# Mutations in a minibinder against a Flavobacterium HMA domain-containing protein

An exposed phenylalanine marks this site on the HMA domain-containing protein from Flavobacterium, beside a short loop that runs from a helix into a strand. The binder is a helical miniprotein of 93 residues. All structures here are computed, so every effect on binding is a prediction, not a measurement.

Target sequence: MRTTIKRQIPVLQMGCASCANKIASKVQVLNGIVSAEVNYASAMLSLEFFPKIITLSEVQKAVQDAGYDLFIEEGANENKTLSSIQEEN

Starting binder: SEFAEDAERMLERAAEEMTPENAEEGLEKAMKAVRALVKKYGGKEISEKEEDEFLALLTAMHKKLKKKGFSQKTASKIIVALAKAFDEALEAS

Predicted structure:
Amino acid sequence: MRTTIKRQIPVLQMGCASCANKIASKVQVLNGIVSAEVNYASAMLSLEFFPKIITLSEVQKAVQDAGYDLFIEEGANENKTLSSIQEEN
Amino acid sequence: SEFAEDAERMLERAAEEMTPENAEEGLEKAMKAVRALVKKYGGKEISEKEEDEFLALLTAMHKKLKKKGFSQKTASKIIVALAKAFDEALEAS
Repeated sequence: MRTTIKRQIPVLQMGCASCANKIASKVQVLNGIVSAEVNYASAMLSLEFFPKIITLSEVQKAVQDAGYDLFIEEGANENKTLSSIQEEN
Repeated sequence: SEFAEDAERMLERAAEEMTPENAEEGLEKAMKAVRALVKKYGGKEISEKEEDEFLALLTAMHKKLKKKGFSQKTASKIIVALAKAFDEALEAS
């Protein structure tokens, strides 16, 4: 039984390469984060975490407090409805 | 449950023994205690609810470590290491 999950999450408002390290450092110190790496070129946060200890909403809050944002789909699931895809980029 | 009570006592003792000065040694000792806890109950007798309770106890331990002067970074690393030791011990059982 797995107690961690891995996610790739788009980072919003990241305007520089040094921002990637700042975001990764801010997420890495949160309780329940196994690993957090931000790739500036892809604008992706690679995250492994314990969902029973920390939620994606809490990770998002920490990133928002640092001045950035994460694109997290509602419910963090892939059972999309047509309404949920109306916000495509 | 008996597992949850043992886990709580073990984690409280580990948190009491750990200091920022001995964090590496204290963590290794705590990880060994987590493995011993899982072995005592045979892994297969540890329910999903009891797994959830153990992970919740780790969140309480995180708060205790911060009160003892551990940085948030160090406390979080300790908790993650203990959670991984627990998960790995369950997989091995």

On binder helix 4, Lys73 rests against target Val29, Ser76 hydrogen-bonds to the loop backbone, and Val80 covers target Gly32 and Val34. Binder Ala83 and Lys84 meet target Phe50, while binder Asp87 hydrogen-bonds to target Thr3. On helix 3, Asp52 forms a salt bridge with target Lys52, Leu55 packs alongside, and His62 touches target Asn31. Each candidate is made from the reference, the best design so far, and compared with it.

1. I79R is predicted to bind more weakly than the starting design and is dropped. Binder Ile79, on helix 4, only grazes target Asn31 and Ile53, yet with arginine no reliable binding arrangement emerges. A long, charged side chain may be hard to accommodate there.

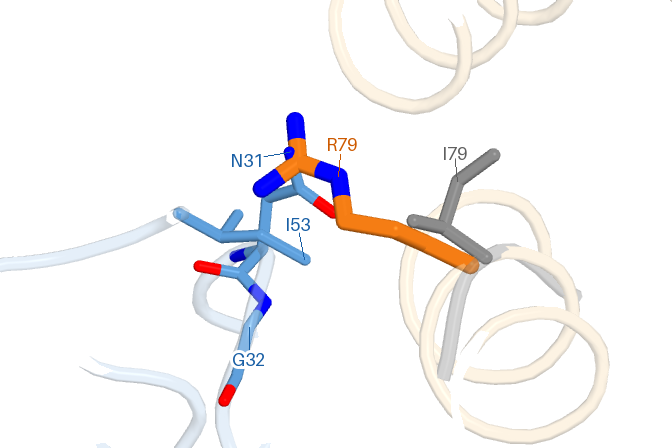
I79R overlaid on the earlier pose, with the old side chain gray, the new one orange and target Asn31, Gly32 and Ile53 blue. Here and below, any dashes link polar atoms that lie close in one sampled model; only those that persist from model to model count as bonds in the text.

2. With A83F/E91P, the modelled interface deteriorates, and the reference stands. Binder Ala83 sits against target Phe50, and binder Glu91 just brushes target Arg2; the candidate cannot be placed with confidence. Phenylalanine could crowd the target ring, or proline could disturb the end of helix 4.

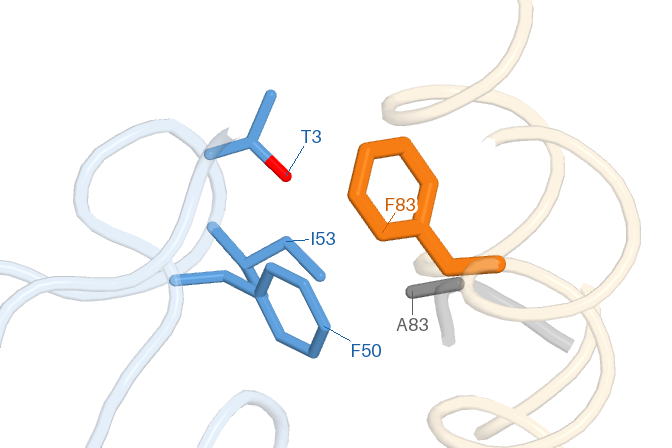
A83F with target Thr3, Phe50 and Ile53.

3. H62S/K73L/S76N is expected to enhance affinity and becomes the reference. Binder Ser62 hydrogen-bonds to target Asn31, where histidine only packed, and binder Leu73 reaches target Gln28 as well as Val29. Binder Ser76 bonded to the backbone of target Val29 and Asn31; asparagine instead bonds to that of Gln28, Leu30, Gly32 and Ile33 while nestling against the loop. Its amide both donates and accepts hydrogen bonds, which plausibly suits exposed backbone, although this candidate does not separate the three mutations. The bond from binder Asp87 to target Thr3 is lost.

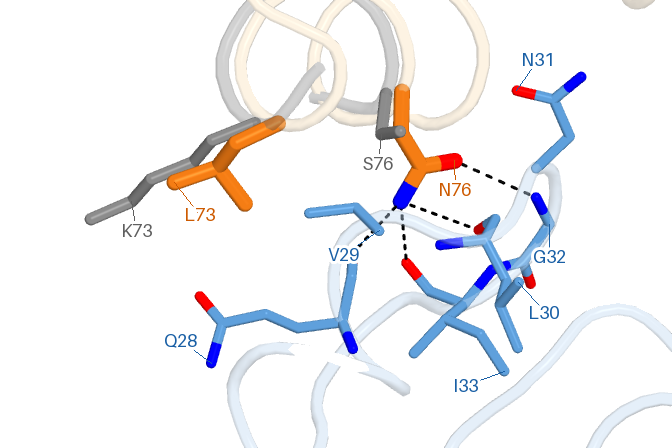
S76N and K73L beside target Gln28 through Ile33, with the old binder overlaid on the new pose.

4. For E48D/I79T/K84A, predicted affinity decreases, and none is kept. The shorter binder Asp48 loses glutamate's salt bridge to target Lys52. Binder Ala84 scarcely reaches target Phe50, whereas lysine lay against both it and Val34. These losses may outweigh new hydrogen bonds to target Asn31 from binder Thr59 and from Thr79, which replaces a packing isoleucine.

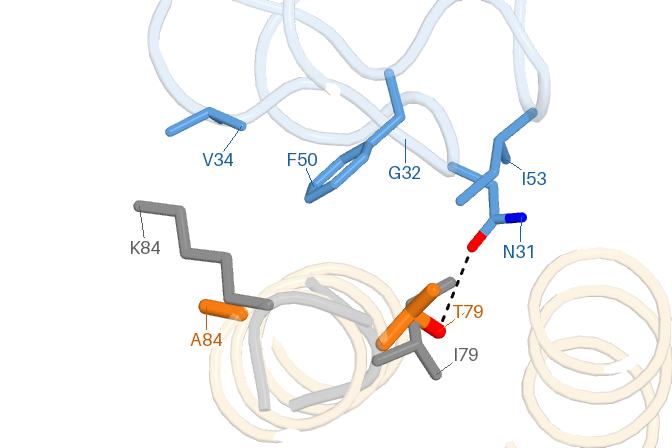
I79T and K84A with target Asn31, Val34 and Phe50.

5. N76H is predicted to bind far more weakly, so asparagine stays. The reference has binder Asn76 bonded into the target loop, while the histidine candidate finds no dependable pose. A bulkier, rigid ring probably cannot reproduce the amide's hydrogen-bonding geometry.

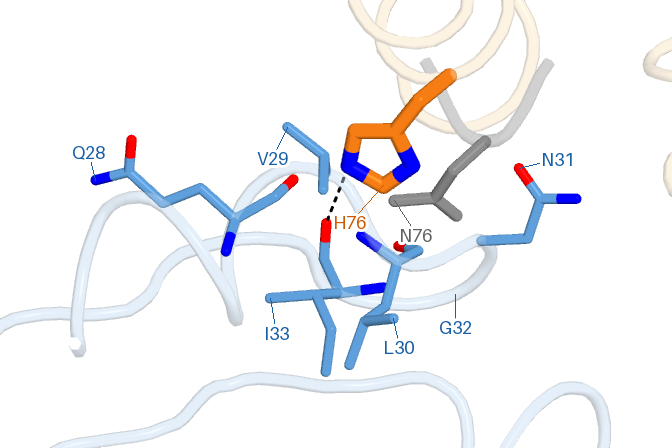
N76H beside target Gln28 through Ile33.

6. A83E/E91K is expected to reduce affinity sharply and is discarded. Binder Ala83 touches target Phe50, whereas binder Glu91 has no lasting partner; the candidate's placement is uncertain. Pressing a carboxylate against an aromatic ring is a likely cost, but the charge reversal at position 91 may contribute.

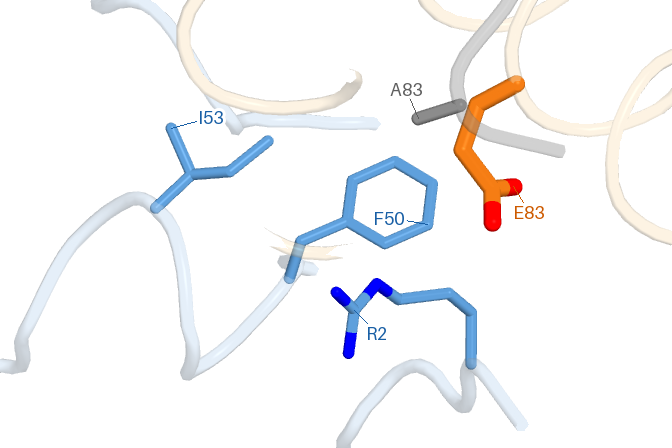
A83E with target Arg2, Phe50 and Ile53.

7. E28R leaves predicted affinity essentially unchanged and is not adopted. Binder position 28 lies on helix 2, where neither side chain engages the target. A hydrogen bond appears between binder Glu91 and the backbone of target Met1, without evident benefit.

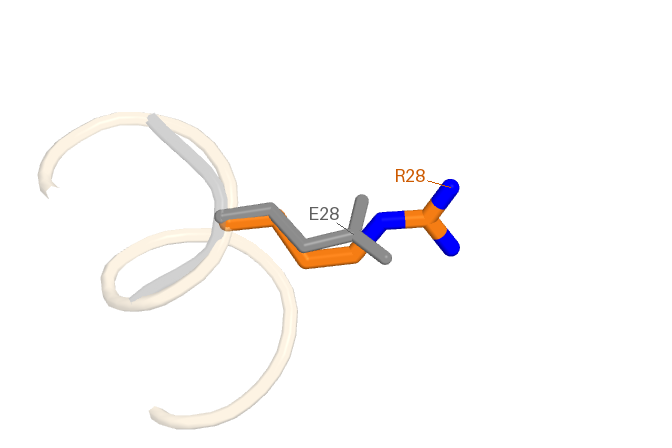
E28R, with no target residue near enough to show.

8. With K63R/N76E/A83S, the modelled interface deteriorates severely, and the reference is retained. Binder Lys63 has no stable contact, but Asn76 and Ala83 meet the target's loop and Phe50, respectively. The candidate has no trustworthy pose. Charged glutamate cannot donate hydrogen bonds to backbone carbonyls, a plausible cause that is not isolated from the other mutations.

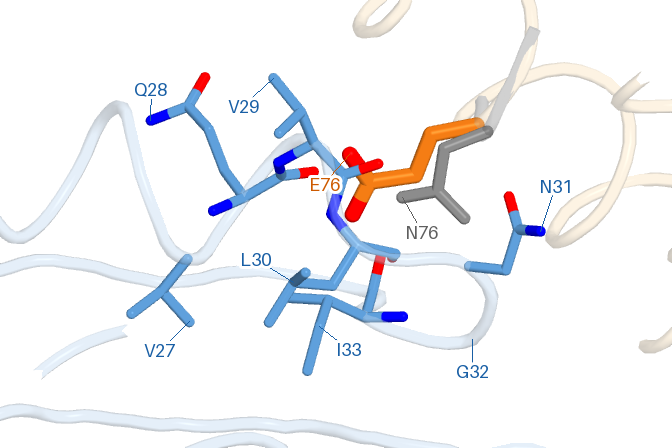
N76E overlaid on the earlier pose, beside target Val27 through Ile33.

9. D87Q is predicted to bind about as tightly as the reference, which keeps aspartate. Packing at this helix 4 position shifts from target Arg2 to Thr3. The negative charge therefore appears dispensable, despite the nearby arginine.

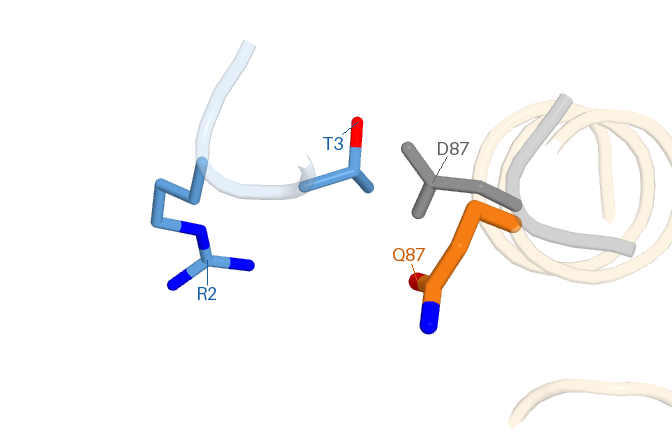
D87Q with target Arg2 and Thr3.

10. For E51R/S62Q/K63R, predicted affinity decreases steeply, and these helix 3 mutations are dropped. In the reference, binder Glu51 forms a salt bridge with target Arg2, binder Ser62 bonds to target Asn31, and binder Lys63 has no steady partner. No convincing complex is modelled for the candidate. Arginine at position 51 might repel the former partner, and glutamine might be too long to replace serine.

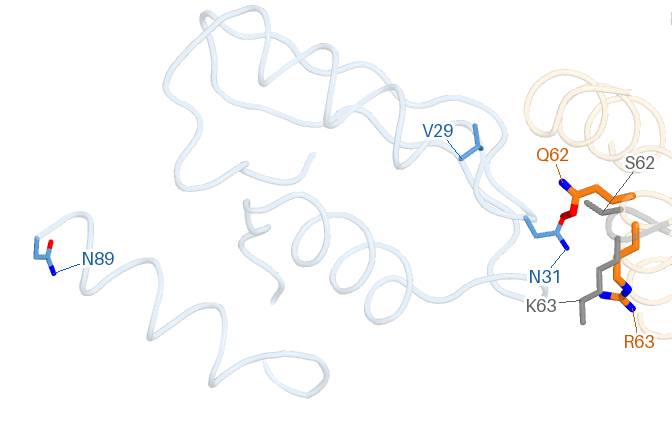
S62Q and K63R with target Val29, Asn31 and Asn89.

11. L55A is predicted to bind more tightly and is carried forward. Leucine on helix 3 lay against target Lys52 and Ile53; alanine touches target Met1 and Lys52. Binder Phe54 and Leu58 also gain contact with target Met1, and binder Glu51 bonds to the backbone of target Arg2, although binder Lys84 leaves target Phe50. The smaller side chain seems to make room for the target's N-terminus.

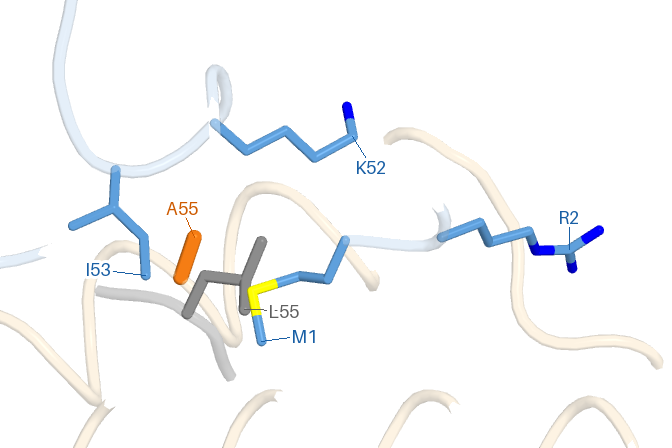
L55A with target Met1, Arg2, Lys52 and Ile53.

12. A55L/K66V/N76A is expected to reduce affinity greatly and is rejected. Binder Ala76 touches target Val29 but lacks asparagine's bonds to the loop. Binder Leu55 returns to target Lys52 and Ile53, while binder Glu51 and Phe54 lose contacts with the target's N-terminus. Binder position 66 stays unengaged. Renewed packing of binder Lys84 on target Val34 and Phe50 apparently cannot offset the combined losses.

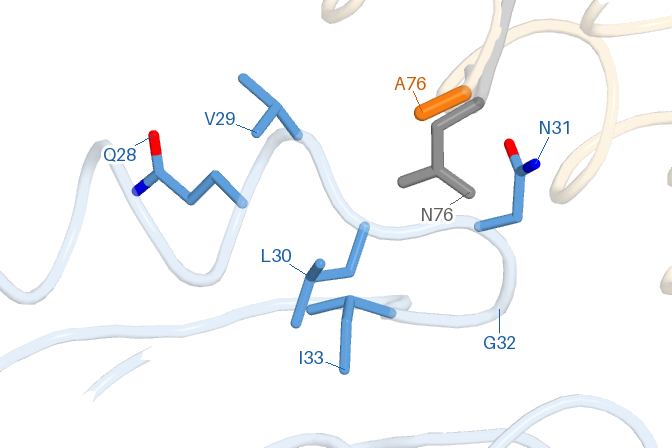
N76A beside target Gln28 through Ile33.

13. With N76S alone, predicted affinity decreases, so the reference keeps Asn76. Serine bonds to the backbone of target Leu30 but not to that of Gln28, Gly32 or Ile33, and packing against the loop disappears. This reversion isolates a benefit of asparagine, probably because a short hydroxyl cannot span the loop as an amide does.

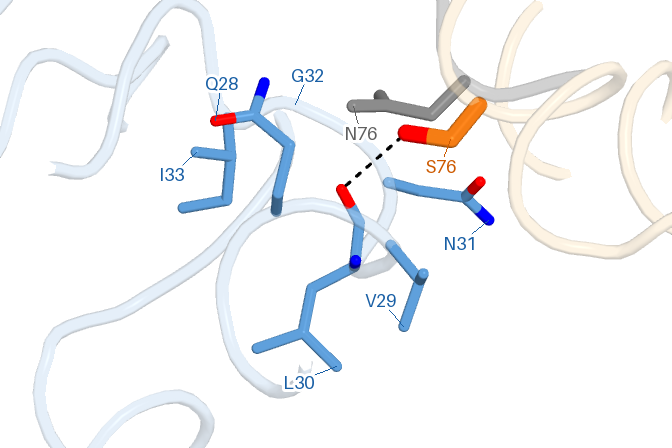
N76S beside target Gln28 through Ile33.

14. With F86L/L90I, the modelled interface improves, giving a new reference. On binder helix 4, Phe86 touched target Met1 and Leu90 touched target Arg2, yet neither replacement holds a target contact. Binder Phe54, Leu58 and Ala83 also release target Met1, while binder Lys84 regains target Phe50. The contacts do not readily explain the gain, but they suggest that packing on target Met1 is not essential.

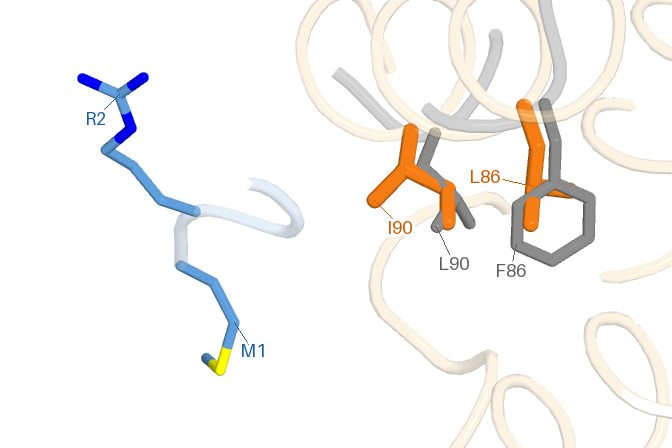
F86L and L90I with target Met1 and Arg2.

15. E2M has no appreciable effect on predicted affinity and is left out. Neither glutamate nor methionine at this position, near the start of binder helix 1, makes a persistent contact with the target.

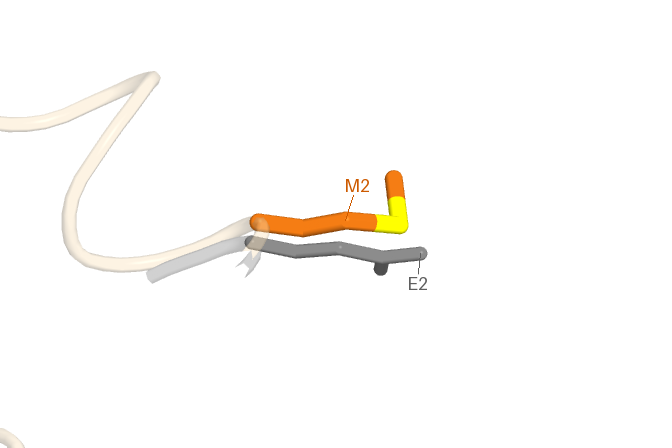
E2M, with no target residue close enough to draw.

16. E48K/E51P/I79L is predicted to bind more weakly and is not retained. Binder Lys48 loses the salt bridge to target Lys52, and binder Pro51 gives up packing on that lysine, only skimming target Met1. Proline may also distort helix 3. Binder Leu79 adds target Ile53 to its contact with Asn31, and binder Asp52 settles against target Lys52, but binder Val80 and Lys84 lose target Gly32 and Phe50, respectively. No single mutation can be assigned the decline.

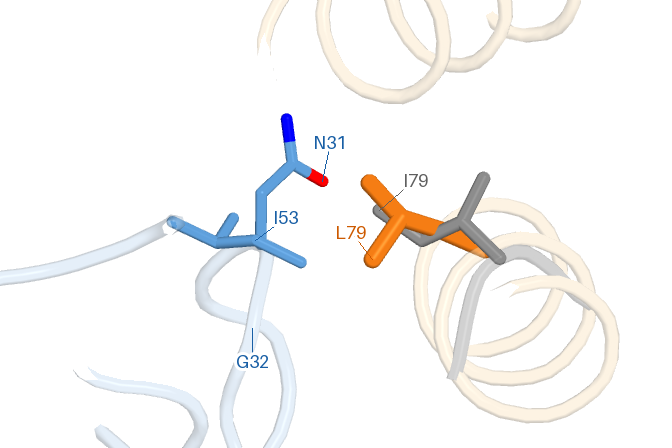
I79L with target Asn31, Gly32 and Ile53.

The best design overall is candidate 14, which carries L55A/H62S/K73L/S76N/F86L/L90I and is predicted to bind far more tightly than the start.

Final binder: SEFAEDAERMLERAAEEMTPENAEEGLEKAMKAVRALVKKYGGKEISEKEEDEFAALLTAMSKKLKKKGFSQLTANKIIVALAKALDEAIEAS

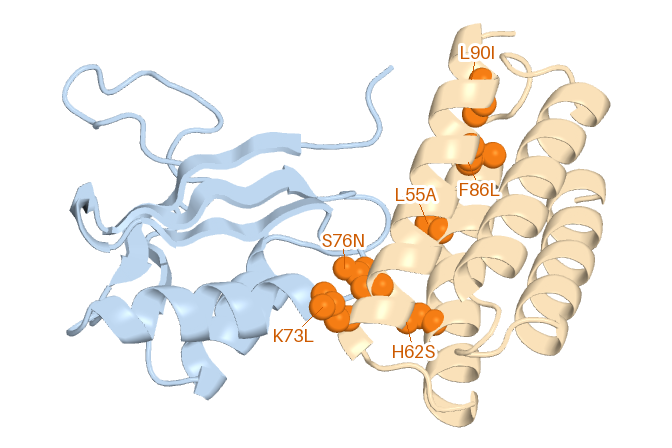
The final complex, with the target pale blue, the binder pale orange and side chains that differ from the start as orange spheres.

Above all, the predictions favor asparagine at binder position 76, hydrogen-bonding to the backbone of target Gln28, Leu30, Gly32 and Ile33. They also favor alanine over leucine at binder position 55. Nonpolar binder side chains surround the asparagine: Leu73 on target Gln28 and Val29, Ile79 on target Asn31, and Val80 on target Gly32 and Val34. The binder's small Ala83 and long Lys84 meet target Phe50, its acidic Glu48 and Asp52 pair with target Lys52, and its polar Ser62 and Asp87 bond to target Asn31 and Thr3, respectively. Most of these supporting positions are not tested singly, and binder Leu86 and Ile90 are favored only as a pair.

The predictions disfavor histidine or serine at binder position 76 and arginine at 79. Combined mutations also argue, less directly, against alanine or glutamate at 76, bulky or polar residues at 83, proline in the contacting helices, and loss of the salt bridges to the target.